# Binder substitutions against a FeoA domain-containing protein

The target is the ferrous iron transporter FeoA domain-containing protein from Chloroflexota.

Target sequence: MEKMAPALHQKLGASPDSIVALIVRTDGDPARYLPRLAELGFAVGHQFRLLPGVSVRGRARAALSLLDEAWVLRIEEDHPVAAM

Starting binder sequence: DKLFEKLLKNALANYGLKLLSMKLDPKNKAVIFRYSATIDGKIYRFKAIVKYDDLKDASVEALDDISPEDFERVSMLFLIQLDKVIAVYNKLQ

This is the structural model for those sequences.
């Protein structure tokens, strides 16, 4: 399983300074990696309870650097939940 | 509840998943979800059982033949969206 869909990878590479919302699935409790995420410039949103993962917001170039982190298992685009 | 179901349907749709049914199982303190994913033009069906008193005891199974990699990805996507929707729903109450 690749860490990121090629389409997302291309989208992030095209606008490296844009702010993106992402879901990061982690190897183990995401709390262990919050200092690293902050160091990379991410704002952390929600830590998931149903599986190990966290929502983040940060620059697209920082998101691409997450691909080099061994504890990152998968990155997906985070879409807002619409009430209506 | 209709609001919860609508929020979940909308969240799943962003990722190519479709909620088929949501059924309460109060005897087991669980909710039974049925959903589908479209992968390369083919539809795959899934069942998840989530206990509202122990979220870590969730189970997911594929109802159609699917690769282990696709099963894991779709299952994780469903659980992520469910997690988000629970959080949003609780804040709206």
């Amino acid at each position: 399983m690749e860490k990121m869909a090629p389409a997302l990878h291309q989208k992030l590479g095209a606008s490296p300074d844009s702010i993106v919302a992402l879901i990061v699935r982690t190897d183990g409790d995401p709390a262990r990696y919050l200092p690293r995420l902050a160091e990379l410039g991410f704002a952390v949103g929600h830590q998931f309870r149903l599986l190990p993962g966290v929502s983040v917001r940060g620059r697209a170039r920082a998101a691409l650097s997450l691909l080099d982190e061994a504890w990152v298992l998968r990155i997906e685009e985070d879409h807002p939940v619409a009430a209506m | 509840d209709k609001l919860f179901e609508k929020l979940l349907k909308n969240a799943l749709a962003n990722y190519g998943l479709k909620l088929l049914s949501m059924k309460l199982d109060p005897k087991n303190k669980a909710v039974i979800f049925r959903y589908s994913a479209t992968i390369d033009g083919k539809i795959y069906r899934f069942k998840a059982i989530v206990k509202y008193d122990d979220l870590k005891d969730a189970s997911v199974e594929a109802l159609d033949d699917i690769s282990p990699e696709d099963f894991e990805r779709v299952s994780m996507l469903f659980l992520i969206q469910l997690d988000k929707v629970i959080a949003v729903y609780n804040k709206l109450q």

Structures and outcomes alike are computed: the effect of each substitution was inferred from how a structure prediction model rated the interface, not from a measurement.

## Helix 2 and the neighbouring loop

The first mutant carried L55Q and D83I. In the starting design, binder Leu55, in a loop, lay against target Arg49 and Leu50. Binder Asp83, on helix 2, hydrogen-bonded to target His46 and to the backbone of Arg49 and Leu50, and also touched Phe48 and Leu50.

In silico, the L55Q, D83I variant's affinity declined sharply relative to the current lead, which was still the starting design. The model could not place either new side chain reliably, so there are no new contacts to read. A likely factor is that Ile83 has no polar group to replace Asp83's hydrogen bonds, though L55Q changed at the same time.

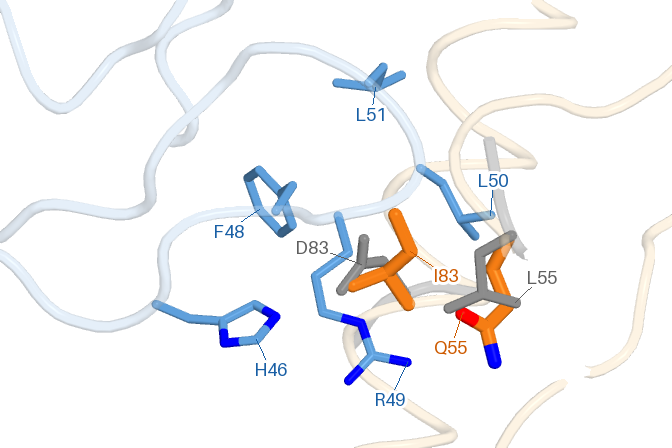
Close-up of L55Q and D83I laid onto the earlier design's pose, with the old side chains in gray, the new ones in orange and target residues His46, Phe48, Arg49, Leu50 and Leu51 in blue. The close-ups each come from a single predicted structure, whose polar contacts are dashed; the text follows the consensus of the predictions, so the two can differ.

The next mutant, again built on the starting design, combined R73Q and L77K, both on helix 2. Arg73 sat close to target Arg74, a pairing of like charges, while Leu77 rested against target Glu76.

The R73Q, L77K variant binds the target worse, probably. Gln73 made only marginal contact with Arg74 and Glu76, and Lys77 settled on nothing in particular, despite the acidic residue nearby. Binder Asn10 also lost its hydrogen bond to the backbone of Ala82. The likely reason is lost contact along this stretch of the helix, but the two substitutions can't be separated.

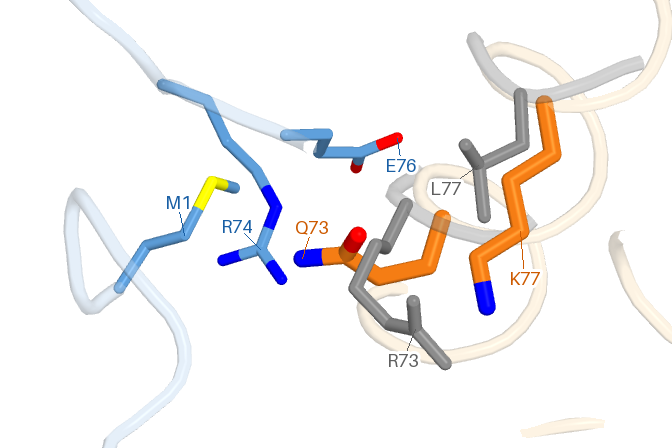
Close-up of R73Q and L77K with target residues Met1, Arg74 and Glu76.

## Helix 1 and the target's C-terminal tail

The starting design was still the current lead when Y15K and L82I were tried. Tyr15, on helix 1, touched target His79, and its side chain hydrogen-bonded to the backbone of Glu77 and His79. Leu82, on helix 2, lay against target Leu50.

Assuming the binder acquires Y15K and L82I, the complex with the target is predicted to be much less stable. Lys15 did find a salt bridge with Asp78 and contact with Pro80, and Ile82 kept its contact with Leu50. But the whole pose shifted, and binder Lys6 and Leu7 lost their contacts with Met84, Val81 and Ala83. The new charge pair probably did not make up for those losses.

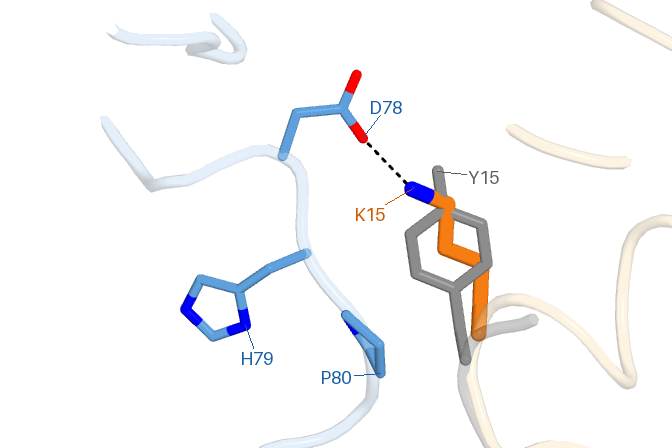
Close-up of Y15K, with the old binder laid onto the new pose, and target residues Asp78, His79 and Pro80.

## Position 80 and the end of helix 2

The next mutant paired I80F with A87P, both on helix 2. Ile80 sat among target Ile23, Phe48 and Leu51. Ala87, near the end of the helix, made only slight contact with target His46.

In silico, the I80F, A87P variant's affinity improved over the current lead. Phe80 kept all of Ile80's contacts and added Val24, Arg25, Pro52 and Gly53, while Pro87 now lay against His46. A larger, aromatic side chain probably fills this mostly nonpolar pocket better, though A87P may have contributed. Both substitutions were carried forward.

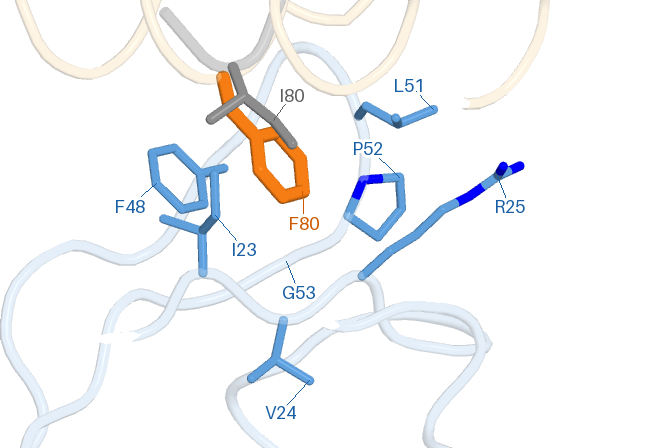
Close-up of I80F with target residues Ile23, Val24, Arg25, Phe48, Leu51, Pro52 and Gly53.

## Position 73 and its neighbours

In this new lead, binder Arg73 formed a salt bridge with target Glu76 while still lying close to Arg74. Met76, one turn along, reached Ile23, Arg25, Leu51, Arg74 and Glu76. The next mutant replaced both, with R73Y and M76I.

The R73Y, M76I variant binds the target much worse, probably. Tyr73 touched Met1 and Arg74 but lost Glu76, and Ile76 kept only Arg25 and Leu51. Tyrosine has no positive charge to pair with Glu76, and isoleucine is shorter than methionine. Either could explain the drop.

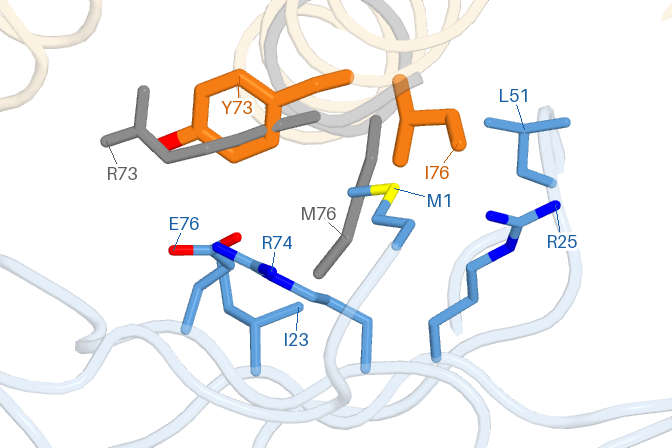
Close-up of R73Y and M76I with target residues Met1, Ile23, Arg25, Leu51, Arg74 and Glu76.

Position 73 changed again in the next mutant, this time as R73K alongside V50F. Val50, on a binder strand, touched target Leu50; Arg73 had the contacts just described.

Assuming the binder acquires V50F and R73K, the complex with the target is predicted to be much less stable. Phe50 still met Leu50. Lys73 kept the positive charge but made only faint contact with Arg74 and Glu76, and the salt bridge was gone. This hints that charge alone isn't enough at position 73, although V50F could share the blame.

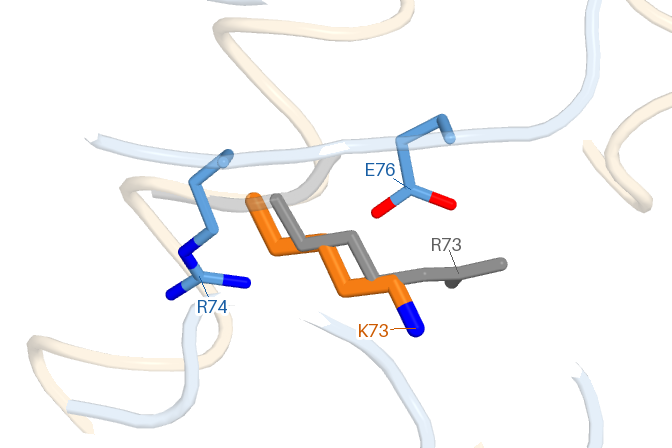
Close-up of R73K with target residues Arg74 and Glu76.

## The edges, and position 80 again

The next mutant carried K56E and D65G, both in binder loops. Lys56 only grazed target Arg49, and Asp65 had no steady contact with the target.

In silico, the K56E, D65G variant's affinity was on par with the current lead. Glu56 also only grazed Arg49, and Gly65 touched nothing. With so little contact at either site, even a reversed charge probably had little to act on.

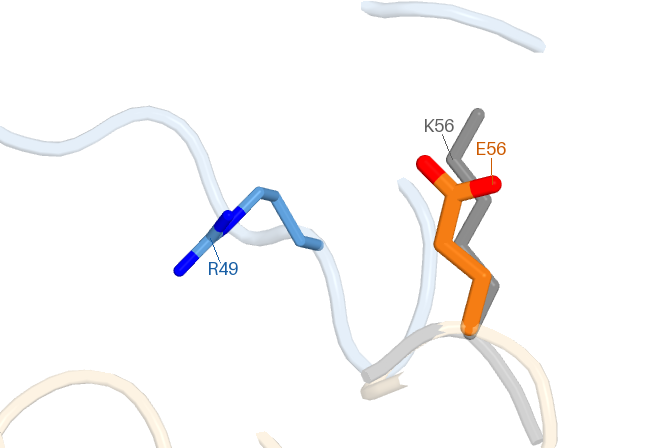
Close-up of K56E with target residue Arg49.

Next came F80L with P87D, at the two positions that had last changed in the lead. Phe80 reached seven target residues, from Ile23 to Gly53, and Pro87 lay against His46.

The F80L, P87D variant binds the target much worse, probably. Leu80 kept Ile23, Phe48 and Leu51 but lost Val24, Arg25, Pro52 and Gly53. Asp87 still touched His46. The smaller, non-aromatic leucine probably leaves the pocket underfilled, but P87D may also have cost something.

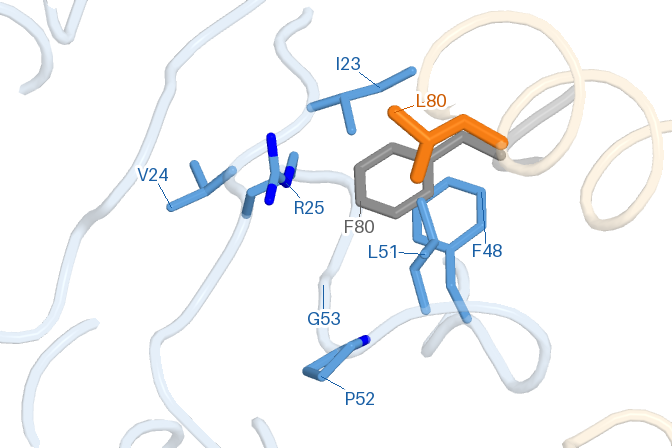
Close-up of F80L with target residues Ile23, Val24, Arg25, Phe48, Leu51, Pro52 and Gly53.

The next mutant tried a different residue there, F80Y, together with E72D. Glu72, on helix 2, formed a salt bridge with target Arg25 and touched Met1.

Assuming the binder acquires E72D and F80Y, the complex with the target is predicted to be about as stable as before. Asp72 kept the salt bridge but lost Met1. Tyr80 kept every contact except Val24 and gained a hydrogen bond to the backbone of Pro52. Tyrosine keeps the aromatic ring, which probably explains why the pocket tolerated it.

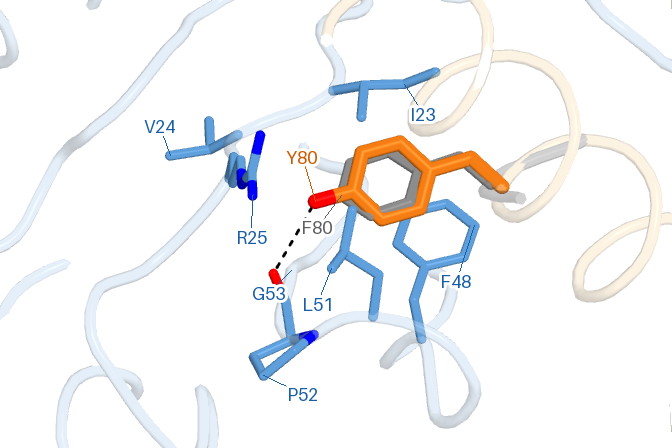
Close-up of F80Y with target residues Ile23, Val24, Arg25, Phe48, Leu51, Pro52 and Gly53.

K56E then returned, now with V88Y. Lys56 still only grazed Arg49, and Val88, near the end of helix 2, lay against target Val81.

In silico, the K56E, V88Y variant's affinity was on par with the current lead. Glu56 again did little, and Tyr88 kept the contact with Val81. Lys84 picked up His46 and Phe48, while Lys6 lost Met84. The gains and losses around the site may simply have balanced out.

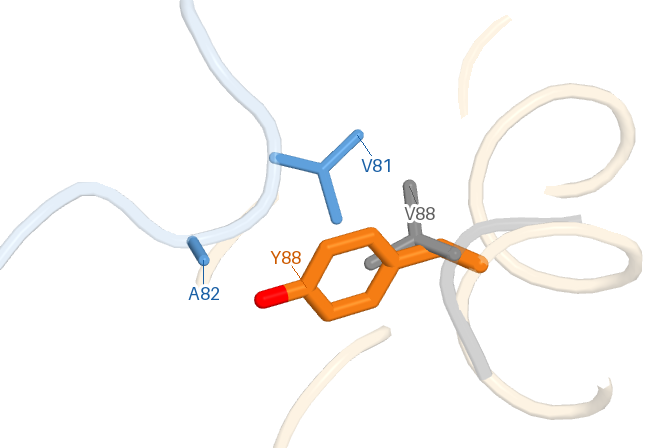
Close-up of V88Y with target residues Val81 and Ala82.

The next mutant combined L17M, on a binder strand, with S75K, on helix 2. Neither original residue had a steady contact with the target.

The L17M, S75K variant binds the target better, probably. Yet Met17 still touched nothing, and Lys75 only brushed Leu51. The contacts don't explain the gain. Both substitutions were carried forward.

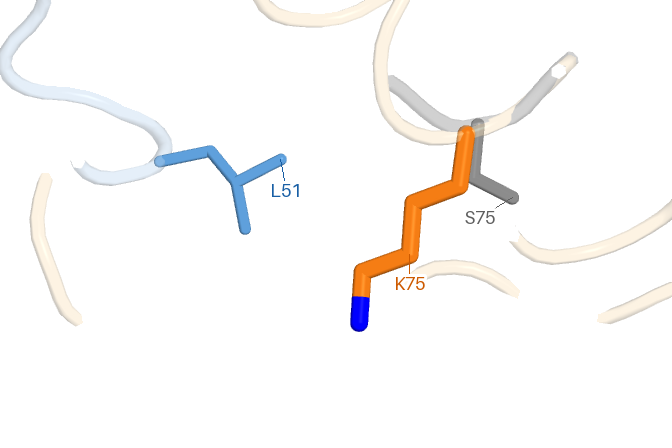
Close-up of S75K with target residue Leu51.

## The nonpolar face of helix 2

With that mutant as the current lead, M76T and L79V came next. Met76 had the same five target neighbours as before, and Leu79 lay against Leu50 and Leu51.

Assuming the binder acquires M76T and L79V, the complex with the target is predicted to be less stable. Val79 kept both leucines. Thr76 hydrogen-bonded to Arg25 and still touched Leu51, but lost Ile23, Arg74 and Glu76. Threonine is smaller and more polar than methionine, which probably accounts for some of the decline.

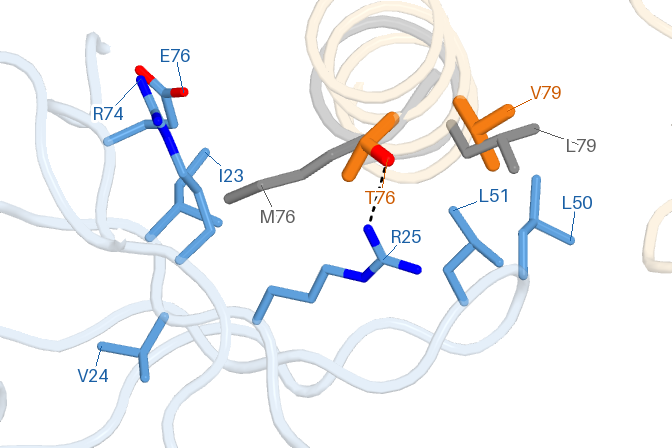
Close-up of M76T and L79V with target residues Ile23, Val24, Arg25, Leu50, Leu51, Arg74 and Glu76.

The next mutant paired R73W with S59K. Arg73 still held its salt bridge with Glu76; Ser59, on a binder strand, was clear of the target.

In silico, the S59K, R73W variant's affinity declined sharply relative to the current lead. Lys59 touched nothing either. Trp73 made only light contact with Met1, Arg74 and Glu76, and the nearby salt bridges from binder Glu69 to Arg74 and from Glu72 to Arg25 disappeared. An uncharged tryptophan probably suits this charged patch poorly.

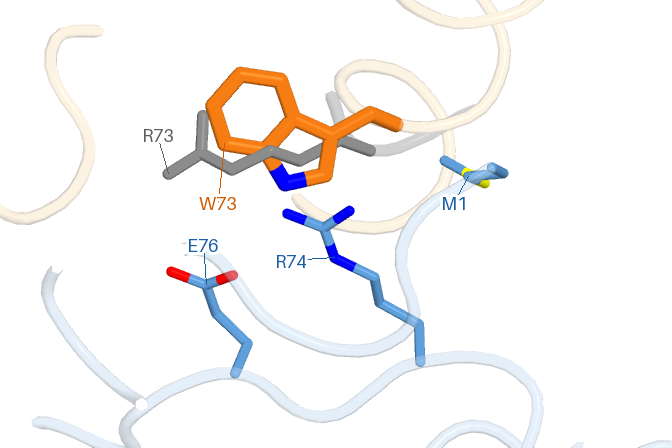
Close-up of R73W with target residues Met1, Arg74 and Glu76.

Next came V50A with D83A. Val50 now only skimmed Leu50, while Asp83 kept its hydrogen bonds to His46 and to the backbone of Arg49 and Leu50.

The V50A, D83A variant binds the target much worse, probably. Ala50 lost the target altogether, and Ala83 touched only His46 and Phe48. Alanine can't replace the aspartate side chain's hydrogen bonds, which is the likelier reason, since Val50 had little contact to lose.

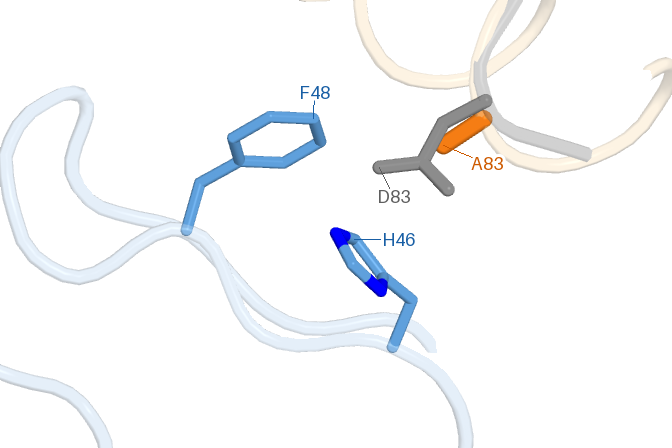
Close-up of D83A, with the old binder laid onto the new pose, and target residues His46 and Phe48.

F80L came back in the next mutant, this time with L82S. Phe80 still filled its seven-residue pocket, and Leu82 lay against Leu50.

Assuming the binder acquires F80L and L82S, the complex with the target is predicted to be much less stable. Neither new side chain could be positioned with any certainty. Both substitutions shrink a nonpolar side chain, and Ser82 adds polarity beside Leu50, so either may have contributed.

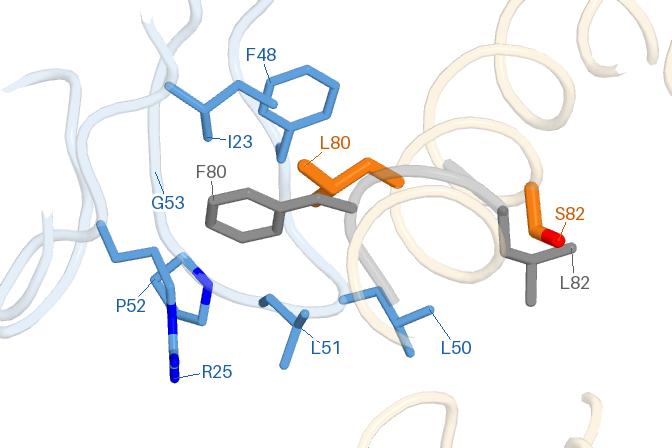
Close-up of F80L and L82S with target residues Ile23, Arg25, Phe48, Leu50, Leu51, Pro52 and Gly53.

Another mutant changed the same helix with L77F and L79S. Leu77 rested against Glu76, and Leu79 against Leu50 and Leu51.

In silico, the L77F, L79S variant's affinity declined sharply relative to the current lead. Phe77 had only loose contact with Ile23, Glu77, Asp78 and His79, and Ser79 kept Leu51 but lost Leu50. Small, polar serine is probably a poor match for the two leucines, though L77F may matter as well.

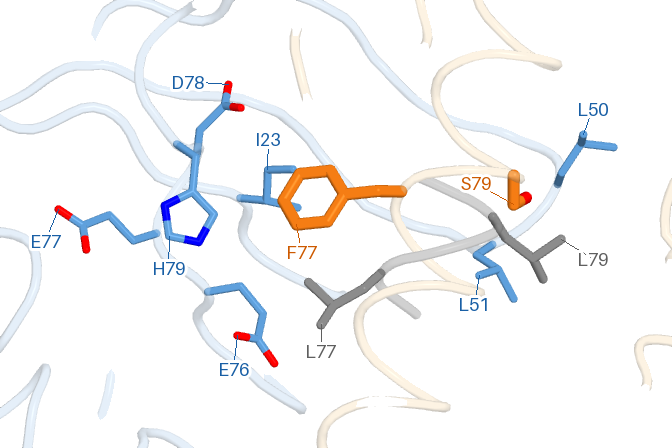
Close-up of L77F and L79S with target residues Ile23, Leu50, Leu51, Glu76, Glu77, Asp78 and His79.

That leaves the L17M, S75K mutant as the overall best. It differs from the starting design by L17M, S75K, I80F and A87P, and its predicted affinity is far better.

Final binder sequence: DKLFEKLLKNALANYGMKLLSMKLDPKNKAVIFRYSATIDGKIYRFKAIVKYDDLKDASVEALDDISPEDFERVKMLFLFQLDKVIPVYNKLQ

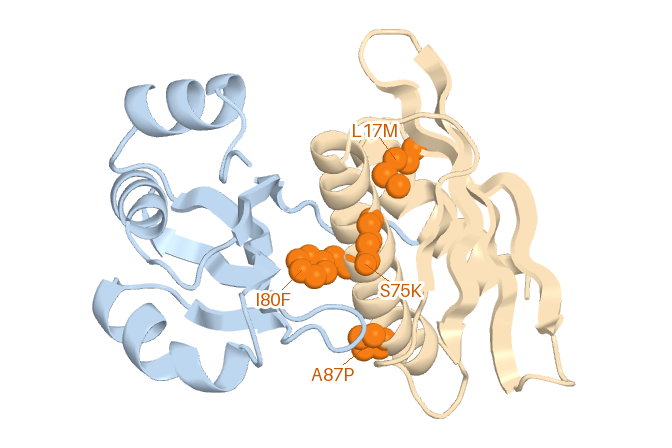
The whole final complex, with the target in pale blue, the binder in pale orange and the side chains that differ from the start shown as orange spheres.

## What this target wants from a binder

The predictions favor a helix that puts an aromatic residue at position 80, facing target Ile23, Phe48, Leu51 and Pro52. Phenylalanine came with a gain and tyrosine held level, while leucine was in two mutants that fell sharply. Around it, they favor nonpolar side chains: methionine at 76 and leucine at 79 and 82. Small or polar replacements there came with losses, always alongside another substitution.

At the helix's polar edge, aspartate at 83 looks important for its hydrogen bonds to His46 and the loop backbone; isoleucine and alanine both came with large drops. Arginine at 73 looks best for reaching Glu76. Glutamine, tyrosine, lysine and tryptophan all accompanied declines, though never alone. An acid at 72 suits Arg25, and aspartate seemed to serve about as well as glutamate.

On helix 1, tyrosine at 15 is the safer choice beside His79, although its replacement was tested only once, with L82I. Lys6, Leu7, Asn10 and Lys84 also touch the target's tail, but were never varied, so their value rests on contacts alone.

Position 56 appears tolerant. The gain with L17M and S75K is a reminder that residues with little or no target contact can matter for reasons the contacts don't show.